# Mutating a minibinder against a RecD/TraA family helicase

The target is a bacterial helicase of the RecD/TraA family.

Target sequence: MNIDDILFKLSKSKFRSSFHLKQKDLDYIEKKGLKTIESHAYDFIRTRLAPENPLNDGKQTPTHGHPVFVSEHATATCCRECLYKWHHIRKNHELSEKEIDYVVKVIMTWIKNEMTKP

Starting minibinder: MSEEEKLAMEAADEIDEDPNLTKKQRTSVMYELAQAYENGDYELLKQIVKKYPLSKKLREKFEKLMDFFKRKYGLQ

Here is the predicted structure of the unmutated complex.
């Protein structure tokens, strides 16, 4: 399943489709640049999601305060249970670099799509 | 934009530019600031200021947000 297919499936969820970037998020992205935002995404995912047993696996990603956090909730990349349900990435292992790259690509694709909406 | 959002955004903007913080510390401070802001958690803001070697400029932005939380949430 490619990223466009999973994003389409997520758009059918009332909960997941309720997340959007606000003007403050767009202003922040413009100020920092997408490369910086992607770097932040890698840092957050490596420290907060990738460990085999990440701290507070279920509920600790904030719902706003950074565009990556908003994206994580919209794309179901916010916790290991969500990754399992929506992306079929099993629990009980540390995420590989390939899995981290996939997760960050999903996050950034959603952000880019939000930036092009009216 | 609310005063609270302005103060939180000003603090968030400054984190990347703080010369006193390592990359790992910046990542932690960004995450913890977002948690504190979302939950109205004055004690977490106070802990961030104690735990990380924030520059004077960033520390002042955190203290402004902390003062706002005291007023809004009636904290002692």
């Amino acid at each position: 399943m490619n990223i466009d297919d999973i994003l389409f499936k997520l758009s059918k969820s009332k909960f997941r489709s309720s997340f959007h970037l606000k003007q403050k998020d767009l202003d922040y992205i413009e100020k920092k640049g997408l490369k910086t935002i992607e770097s932040h995404a890698y840092d957050f995912i490596r420290t907060r999601l990738a460990p085999e047993n990440p701290l507070n696996d279920g509920k600790q990603t904030p719902t706003h305060g950074h565009p990556v956090f908003v994206s994580e909730h919209a794309t179901a990349t916010c916790c290991r249970e969500c990754l399992y349900k929506w992306h079929h990435i099993r629990k009980n292992h540390e995420l590989s670099e390939k899995e981290i790259d996939y997760v960050v690509k999903v996050i950034m694709t959603w952000i880019k799509n939000e930036m092009t909406k009216p | 934009m609310s005063e609270e959002e302005k103060l939180a955004m000003e603090a968030a903007d400054e984190i990347d530019e703080d010369p006193n913080l390592t990359k790992k510390q910046r990542t932690s401070v960004m995450y913890e600031l977002a948690q504190a802001y979302e939950n109205g958690d004055y004690e977490l803001l106070k802990q961030i200021v104690k735990k990380y070697p924030l520059s004077k400029k960033l520390r002042e932005k955190f203290e402004k947000l902390m003062d706002f939380f005291k007023r809004k949430y009636g904290l002692q």

All structures and binding outcomes here are computed predictions, and none has been measured in an experiment.

## Trial 1: D16T + E32Y

How does D16T + E32Y affect predicted binding to the target?

Very unfavourably: predicted binding suffers greatly, so the starting design remains the parent, the best design so far on which each trial builds. D16, in the binder's first helix, forms a salt bridge with target K32 and a hydrogen bond with target H40. Binder E32, in the second helix, only grazes target R48. The variant cannot be placed reliably on the target. Threonine's lack of charge is a plausible cause, but this trial cannot separate the two mutations.

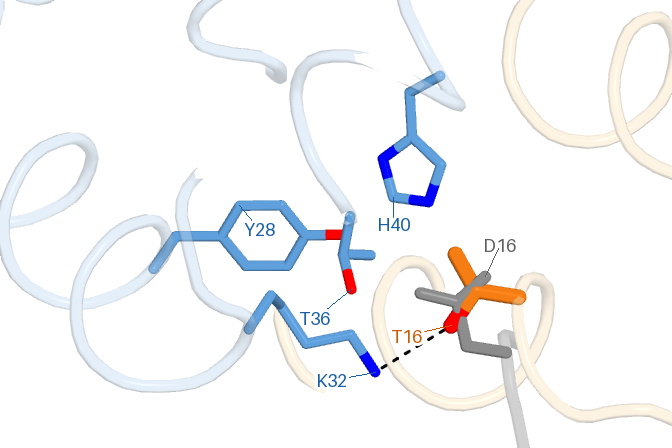
D16T beside target Y28, K32, T36 and H40, with the old side chain in gray, the new one in orange and target residues in blue. The close-ups each come from a single predicted structure, whose polar contacts are dashed; the description keeps to bonds found in a majority of the models.

## Trial 2: T27R

Does modelled binding rise after T27R?

No, it falls steeply in the model, and the parent stays. Binder T27, in the second helix, rests against target D43 and F44. Arginine might seem a good partner for that aspartate, yet no dependable complex emerges. Its long side chain may not fit where the compact threonine sits.

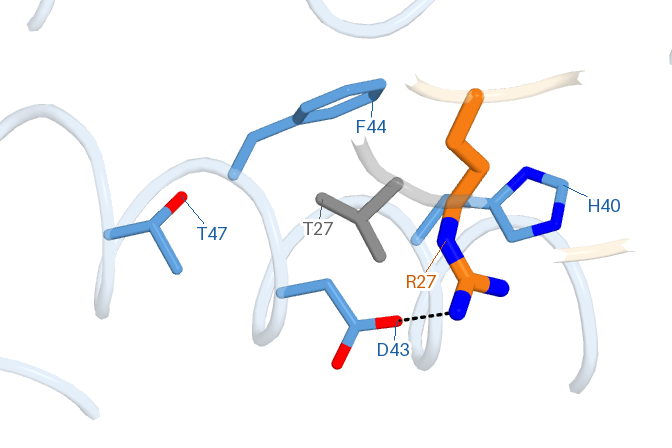
T27R with target H40, D43, F44 and T47.

## Trial 3: D16H + E38S

Should I expect D16H + E38S to boost binding?

No, expect a large decline, which leaves the parent in place. Binder E38, in the second helix, lies along the target loop at P62, T63 and H64, hydrogen bonding to T63 and to the backbone of T63 and H64. Serine is probably too short to do the same, while histidine at binder position 16 removes the charge paired with target K32. The variant's binding geometry is unresolved, and either loss could be responsible.

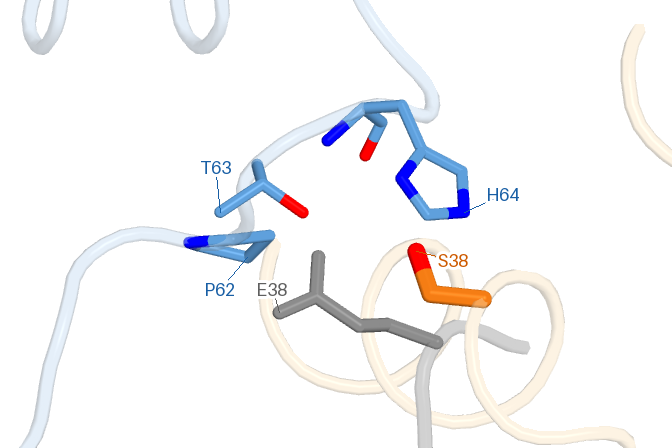
E38S with target P62, T63 and H64.

## Trial 4: A12I + Y31E

I need a binder at least as good as the parent. Is A12I + Y31E predicted to clear that bar?

No, it is predicted to fall far short and is dropped. Binder Y31, in the second helix, nestles among target F44, R48, Q60, T61, P62 and F69, hydrogen bonding to the backbone of Q60 and T61. Binder A12, in the first helix, hardly reaches target Y28. The variant has no trustworthy placement. Swapping an aromatic ring for a charge beside phenylalanines and a proline is probably costly, though the bulkier isoleucine may contribute.

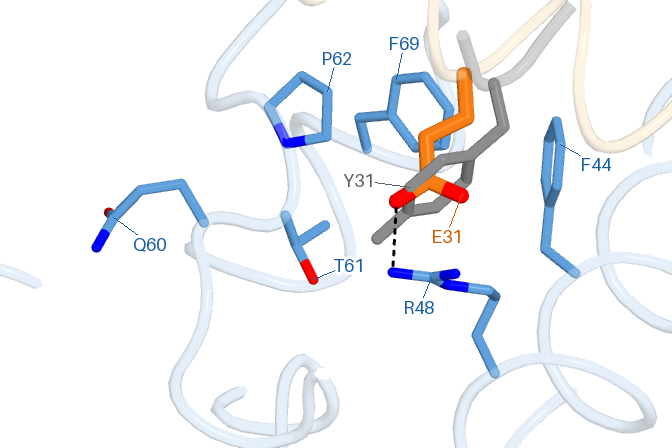
Y31E with target F44, R48, Q60, T61, P62 and F69.

## Trial 5: M30Y

Is M30Y deleterious to binding of the target?

No, it is predicted to be about neutral, and the parent is retained. Binder M30, in the second helix, lies against target H40 and F44. Tyrosine keeps those contacts, reaches target H66 and hydrogen bonds to target Y28. Elsewhere the changes are mixed: binder D16 and K23 gain packing, but binder T27 leaves target D43 and binder Y31 loses its hydrogen bonds to the target backbone. The gains and losses may simply cancel.

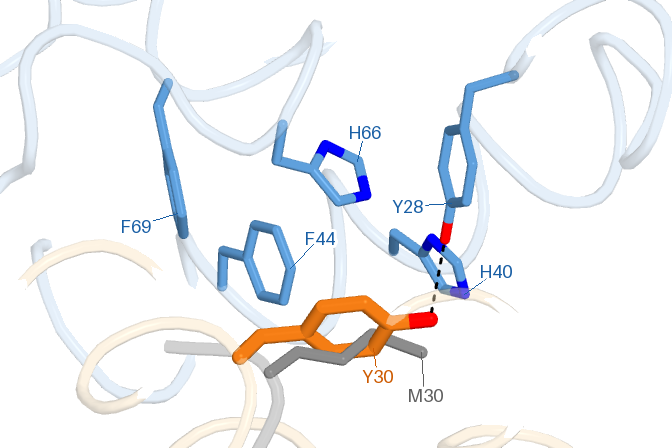
M30Y with target Y28, H40, F44, H66 and F69.

## Trial 6: E5D + A12S

What is the effect of E5D + A12S on binding to the target?

Strongly favourable: predicted binding improves greatly, and this variant becomes the parent. Both mutations lie in the first helix. The shorter D5 keeps the packing and salt bridge with target K24, while S12 packs against target Y28 and hydrogen bonds to it, where alanine made only glancing contact.

Binder M1 and Y37 also engage target K24, and binder M30 reaches target H66, although binder Y31 gives up its hydrogen bonds to the target backbone. A small hydroxyl group seems well suited to the target tyrosine, but neither mutation is tested alone, so the credit belongs to the pair.

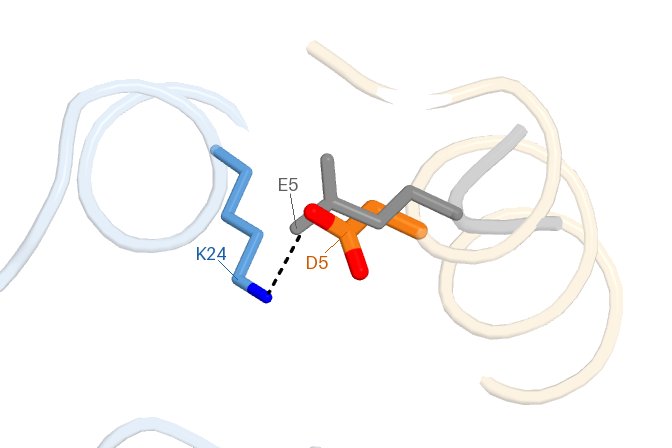
E5D with target K24.

## Trial 7: M1V + A34I

Does binding rise after M1V + A34I?

No, computed binding drops sharply, and the parent is unchanged. Binder M1, in the loop that begins the chain, touches target K24. Binder A34, in the second helix, sits against target P62, G65 and F69. Alanine lets a helix approach a surface closely, so branched isoleucine could force the two apart. That remains an inference, since the variant yields no credible complex and M1V could also matter.

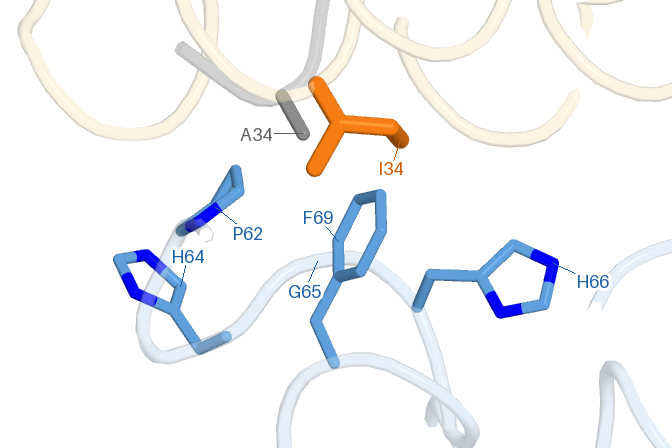
A34I with target P62, H64, G65, H66 and F69.

## Trial 8: Y31A + E38L

Is a boost in binding likely from Y31A + E38L?

No, expect a steep decline, and neither mutation is kept. In the parent, binder Y31 covers target F44, R48, P62 and F69, while binder E38 lies along the target loop and hydrogen bonds to T63. Alanine removes the ring, and leucine's side chain cannot form hydrogen bonds. The model finds no convincing way to seat this variant, perhaps because both mutations loosen its hold on the same loop.

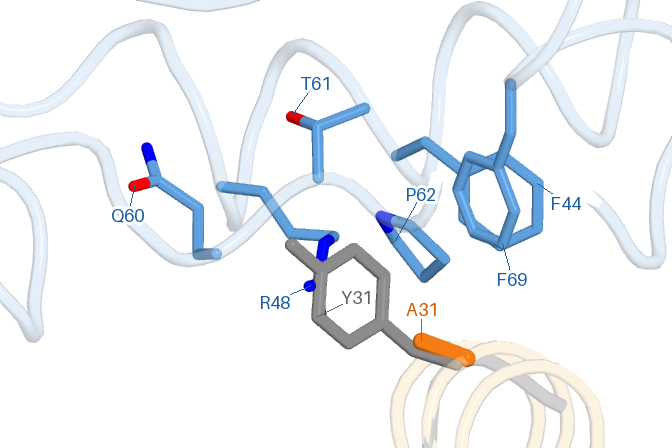
Y31A with target F44, R48, Q60, T61, P62 and F69.

## Trial 9: D16M

Does the D16M variant at least match the parent?

No, its predicted binding falls far short, and it is set aside. Methionine touches target H40 but loses aspartate's hydrogen bond to it and the salt bridge with target K32. Nearby, binder S12 loses its hydrogen bond to target Y28, and binder D13 loses contacts with target K31 and K32. Binder E17 picks up a salt bridge to that same K32, apparently without compensating. This single mutation suggests that the polar contacts of D16 help position the first helix.

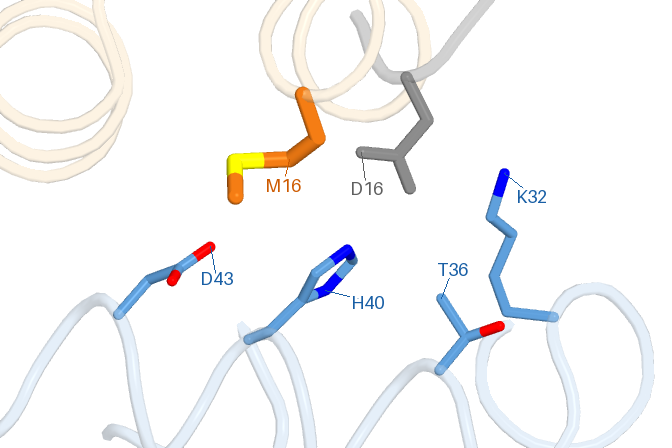
D16M with target K32, T36, H40 and D43.

## Trial 10: S28F

Is S28F deleterious to binding?

No, it is predicted to be advantageous, and it joins the parent. Binder S28, in the second helix, has no consistent contact with the target, whereas phenylalanine reaches target T47. The ring probably adds nonpolar packing at the edge of the interface, at a position with no established interaction to sacrifice.

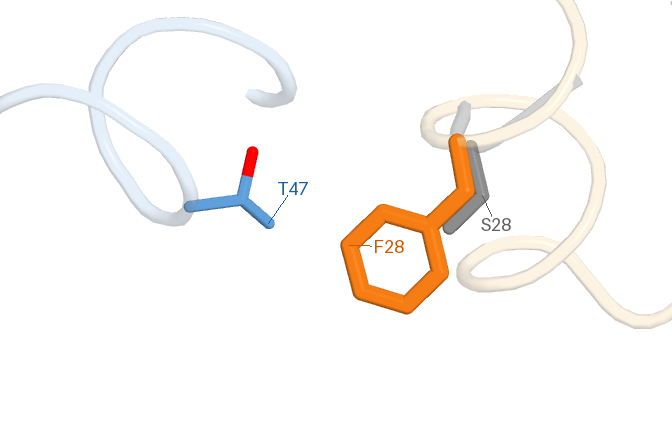
S28F with target T47.

## Trial 11: K23R

How would you characterise the effect of K23R on binding?

Favourable: modelled binding improves, and the mutation is carried forward. Binder K23, in the second helix, forms a salt bridge with target D43. Arginine preserves it, packs against that aspartate and adds a hydrogen bond to target S39. Its broad guanidinium group can serve neighbouring partners at once, which likely explains the gain.

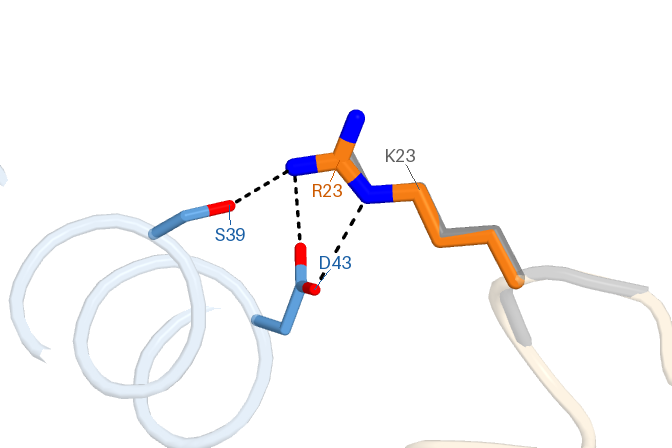
K23R with target S39 and D43.

## Trial 12: D16M + K24Q

Does binding go up after D16M + K24Q?

No, it is predicted to fall a long way, so the parent stands. Binder M16 lies against target H40 and F44, replacing the salt bridge to target K32 and the hydrogen bond to H40. The binder's own K24, in the second helix, has no stable target partner, and glutamine there only brushes target T47. Binder M1, D5 and M9 also lose packing contacts. Given trial 9, D16M is the likelier cause, although K24Q is not tested alone.

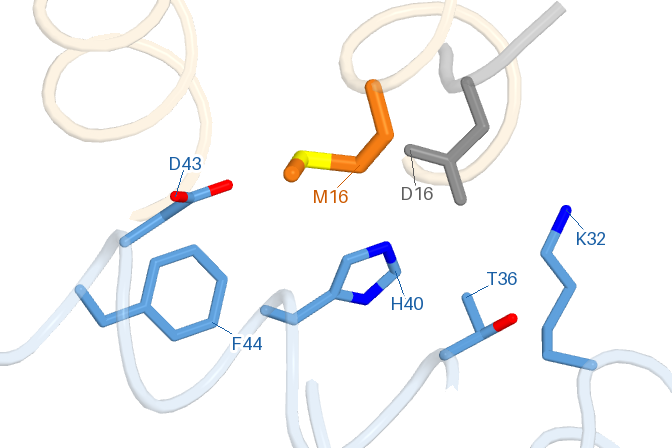
D16M with target K32, T36, H40, D43 and F44.

## Trial 13: T27V

Should I expect T27V to strengthen binding?

No, expect a decline, and the parent keeps its threonine. Valine has a similar shape, with a methyl in place of the hydroxyl. It still meets target D43 and F44 and adds target T47 and R48, but binder R23 loses its hydrogen bond to target S39, and binder M1 and M9 lose some packing. Together with T27R, this suggests that the partly charged site prefers a side chain that is both small and polar.

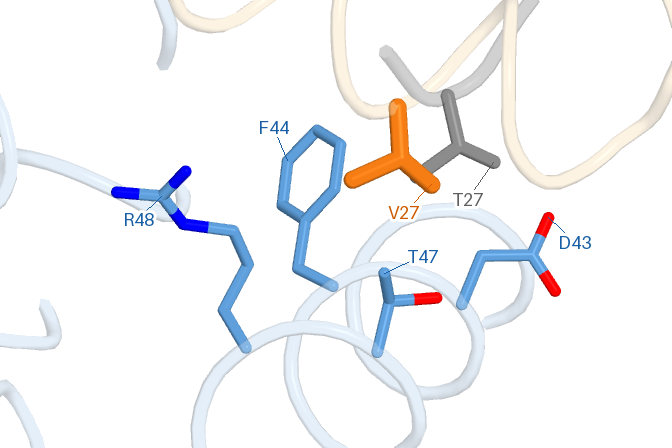
T27V with target D43, F44, T47 and R48.

## Trial 14: D5F + D13W

I need binding no weaker than the parent's. Does D5F + D13W meet that standard?

No, the prediction puts it far below, and it is discarded. In the first helix, binder D5 forms a salt bridge with target K24, and binder D13 does so with target K31 and K32. F5 still touches target K24, and W13 lies against target Y28 and K31 and keeps a backbone hydrogen bond to K32, but those salt bridges vanish. Binder S12 also parts from target Y28. Aromatic bulk seems a poor substitute for negative charge along these lysines, though each mutation's share is unknown.

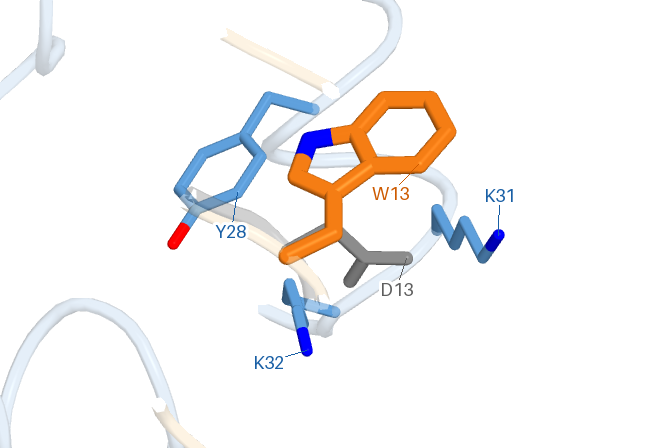
D13W with target Y28, K31 and K32.

## Trial 15: D16M

Is D16M deleterious now that the parent carries S28F and K23R?

Yes, it is predicted to be severely deleterious, and D16 stays. As in trial 9, methionine merely rests on target H40, binder E17 takes up target K32, and binder S12 loses its hydrogen bond to target Y28. Binder T27 gains contacts with target T47, but the improved second helix apparently cannot replace what aspartate provides in the first.

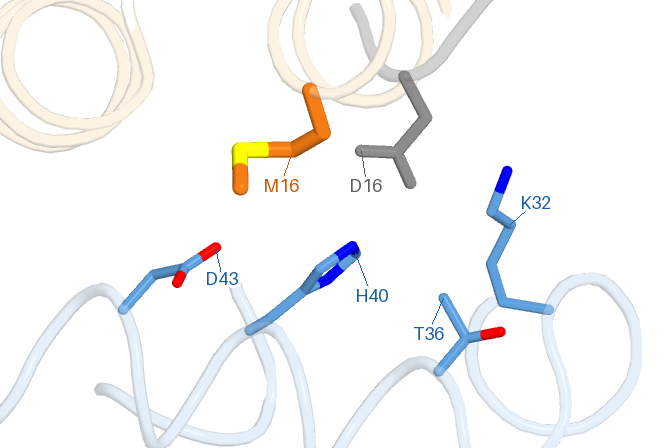
D16M with target K32, T36, H40 and D43.

## Trial 16: Q35L

What effect does Q35L have on binding to the target?

A very unfavourable one: computed binding suffers heavily, and the parent is kept. Binder Q35, in the second helix, touches target P62. Leucine holds that contact and adds target Q60, while binder Y31 and E38 gain hydrogen bonds to the same loop. However, binder M9, S12 and M30 lose packing against target G65, Y28 and H66, respectively. The binder may shift toward one side of the site, but the contacts do not readily explain so large a drop.

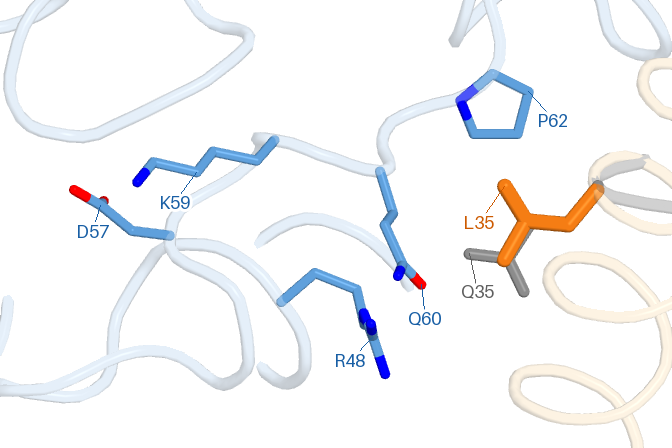
Q35L with target R48, D57, K59, Q60 and P62.

## The design with E5D + A12S + K23R + S28F

The best design overall comes from trial 11. Its interface is modelled with confidence, and it is predicted to bind far better than the starting design.

Final sequence: MSEEDKLAMEASDEIDEDPNLTRKQRTFVMYELAQAYENGDYELLKQIVKKYPLSKKLREKFEKLMDFFKRKYGLQ

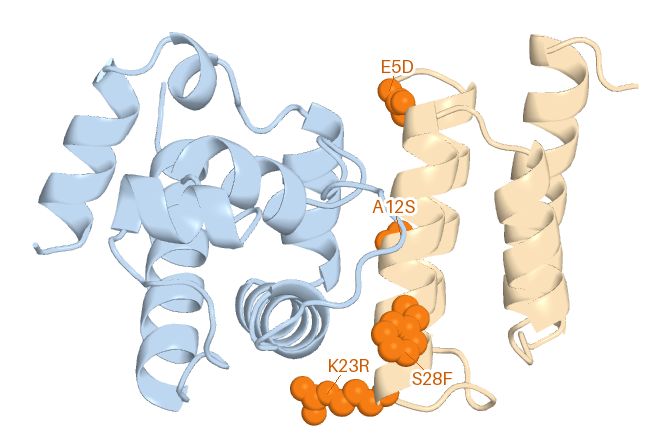
The whole final complex, with the target in pale blue, the binder in pale orange and the side chains that differ from the start as orange spheres.

## What this target wants from a binder

Along the binder's first helix, the predictions favor acidic side chains at positions 5, 13 and 16, facing target K24, K31 and K32. The evidence is clearest for D16, which also hydrogen bonds to target H40. They favor D5 together with S12, whose small polar side chain meets target Y28.

Along the second helix, they favor arginine at 23 for target S39 and D43, threonine at 27 beside target D43 and F44, and phenylalanine at 28 against target T47. Position 30 accepts methionine or tyrosine, and glutamine is preferred to leucine at 35. The best design holds the target loop around P62 with aromatic Y31, small A34 and hydrogen-bonding E38, although these positions are only ever mutated alongside another.

The predictions argue against trading the acidic residues for hydrophobic ones, putting arginine or valine at 27 and, less certainly, enlarging 34 or removing the ring at 31. They favor mutations that add contacts while leaving both helices seated against the target.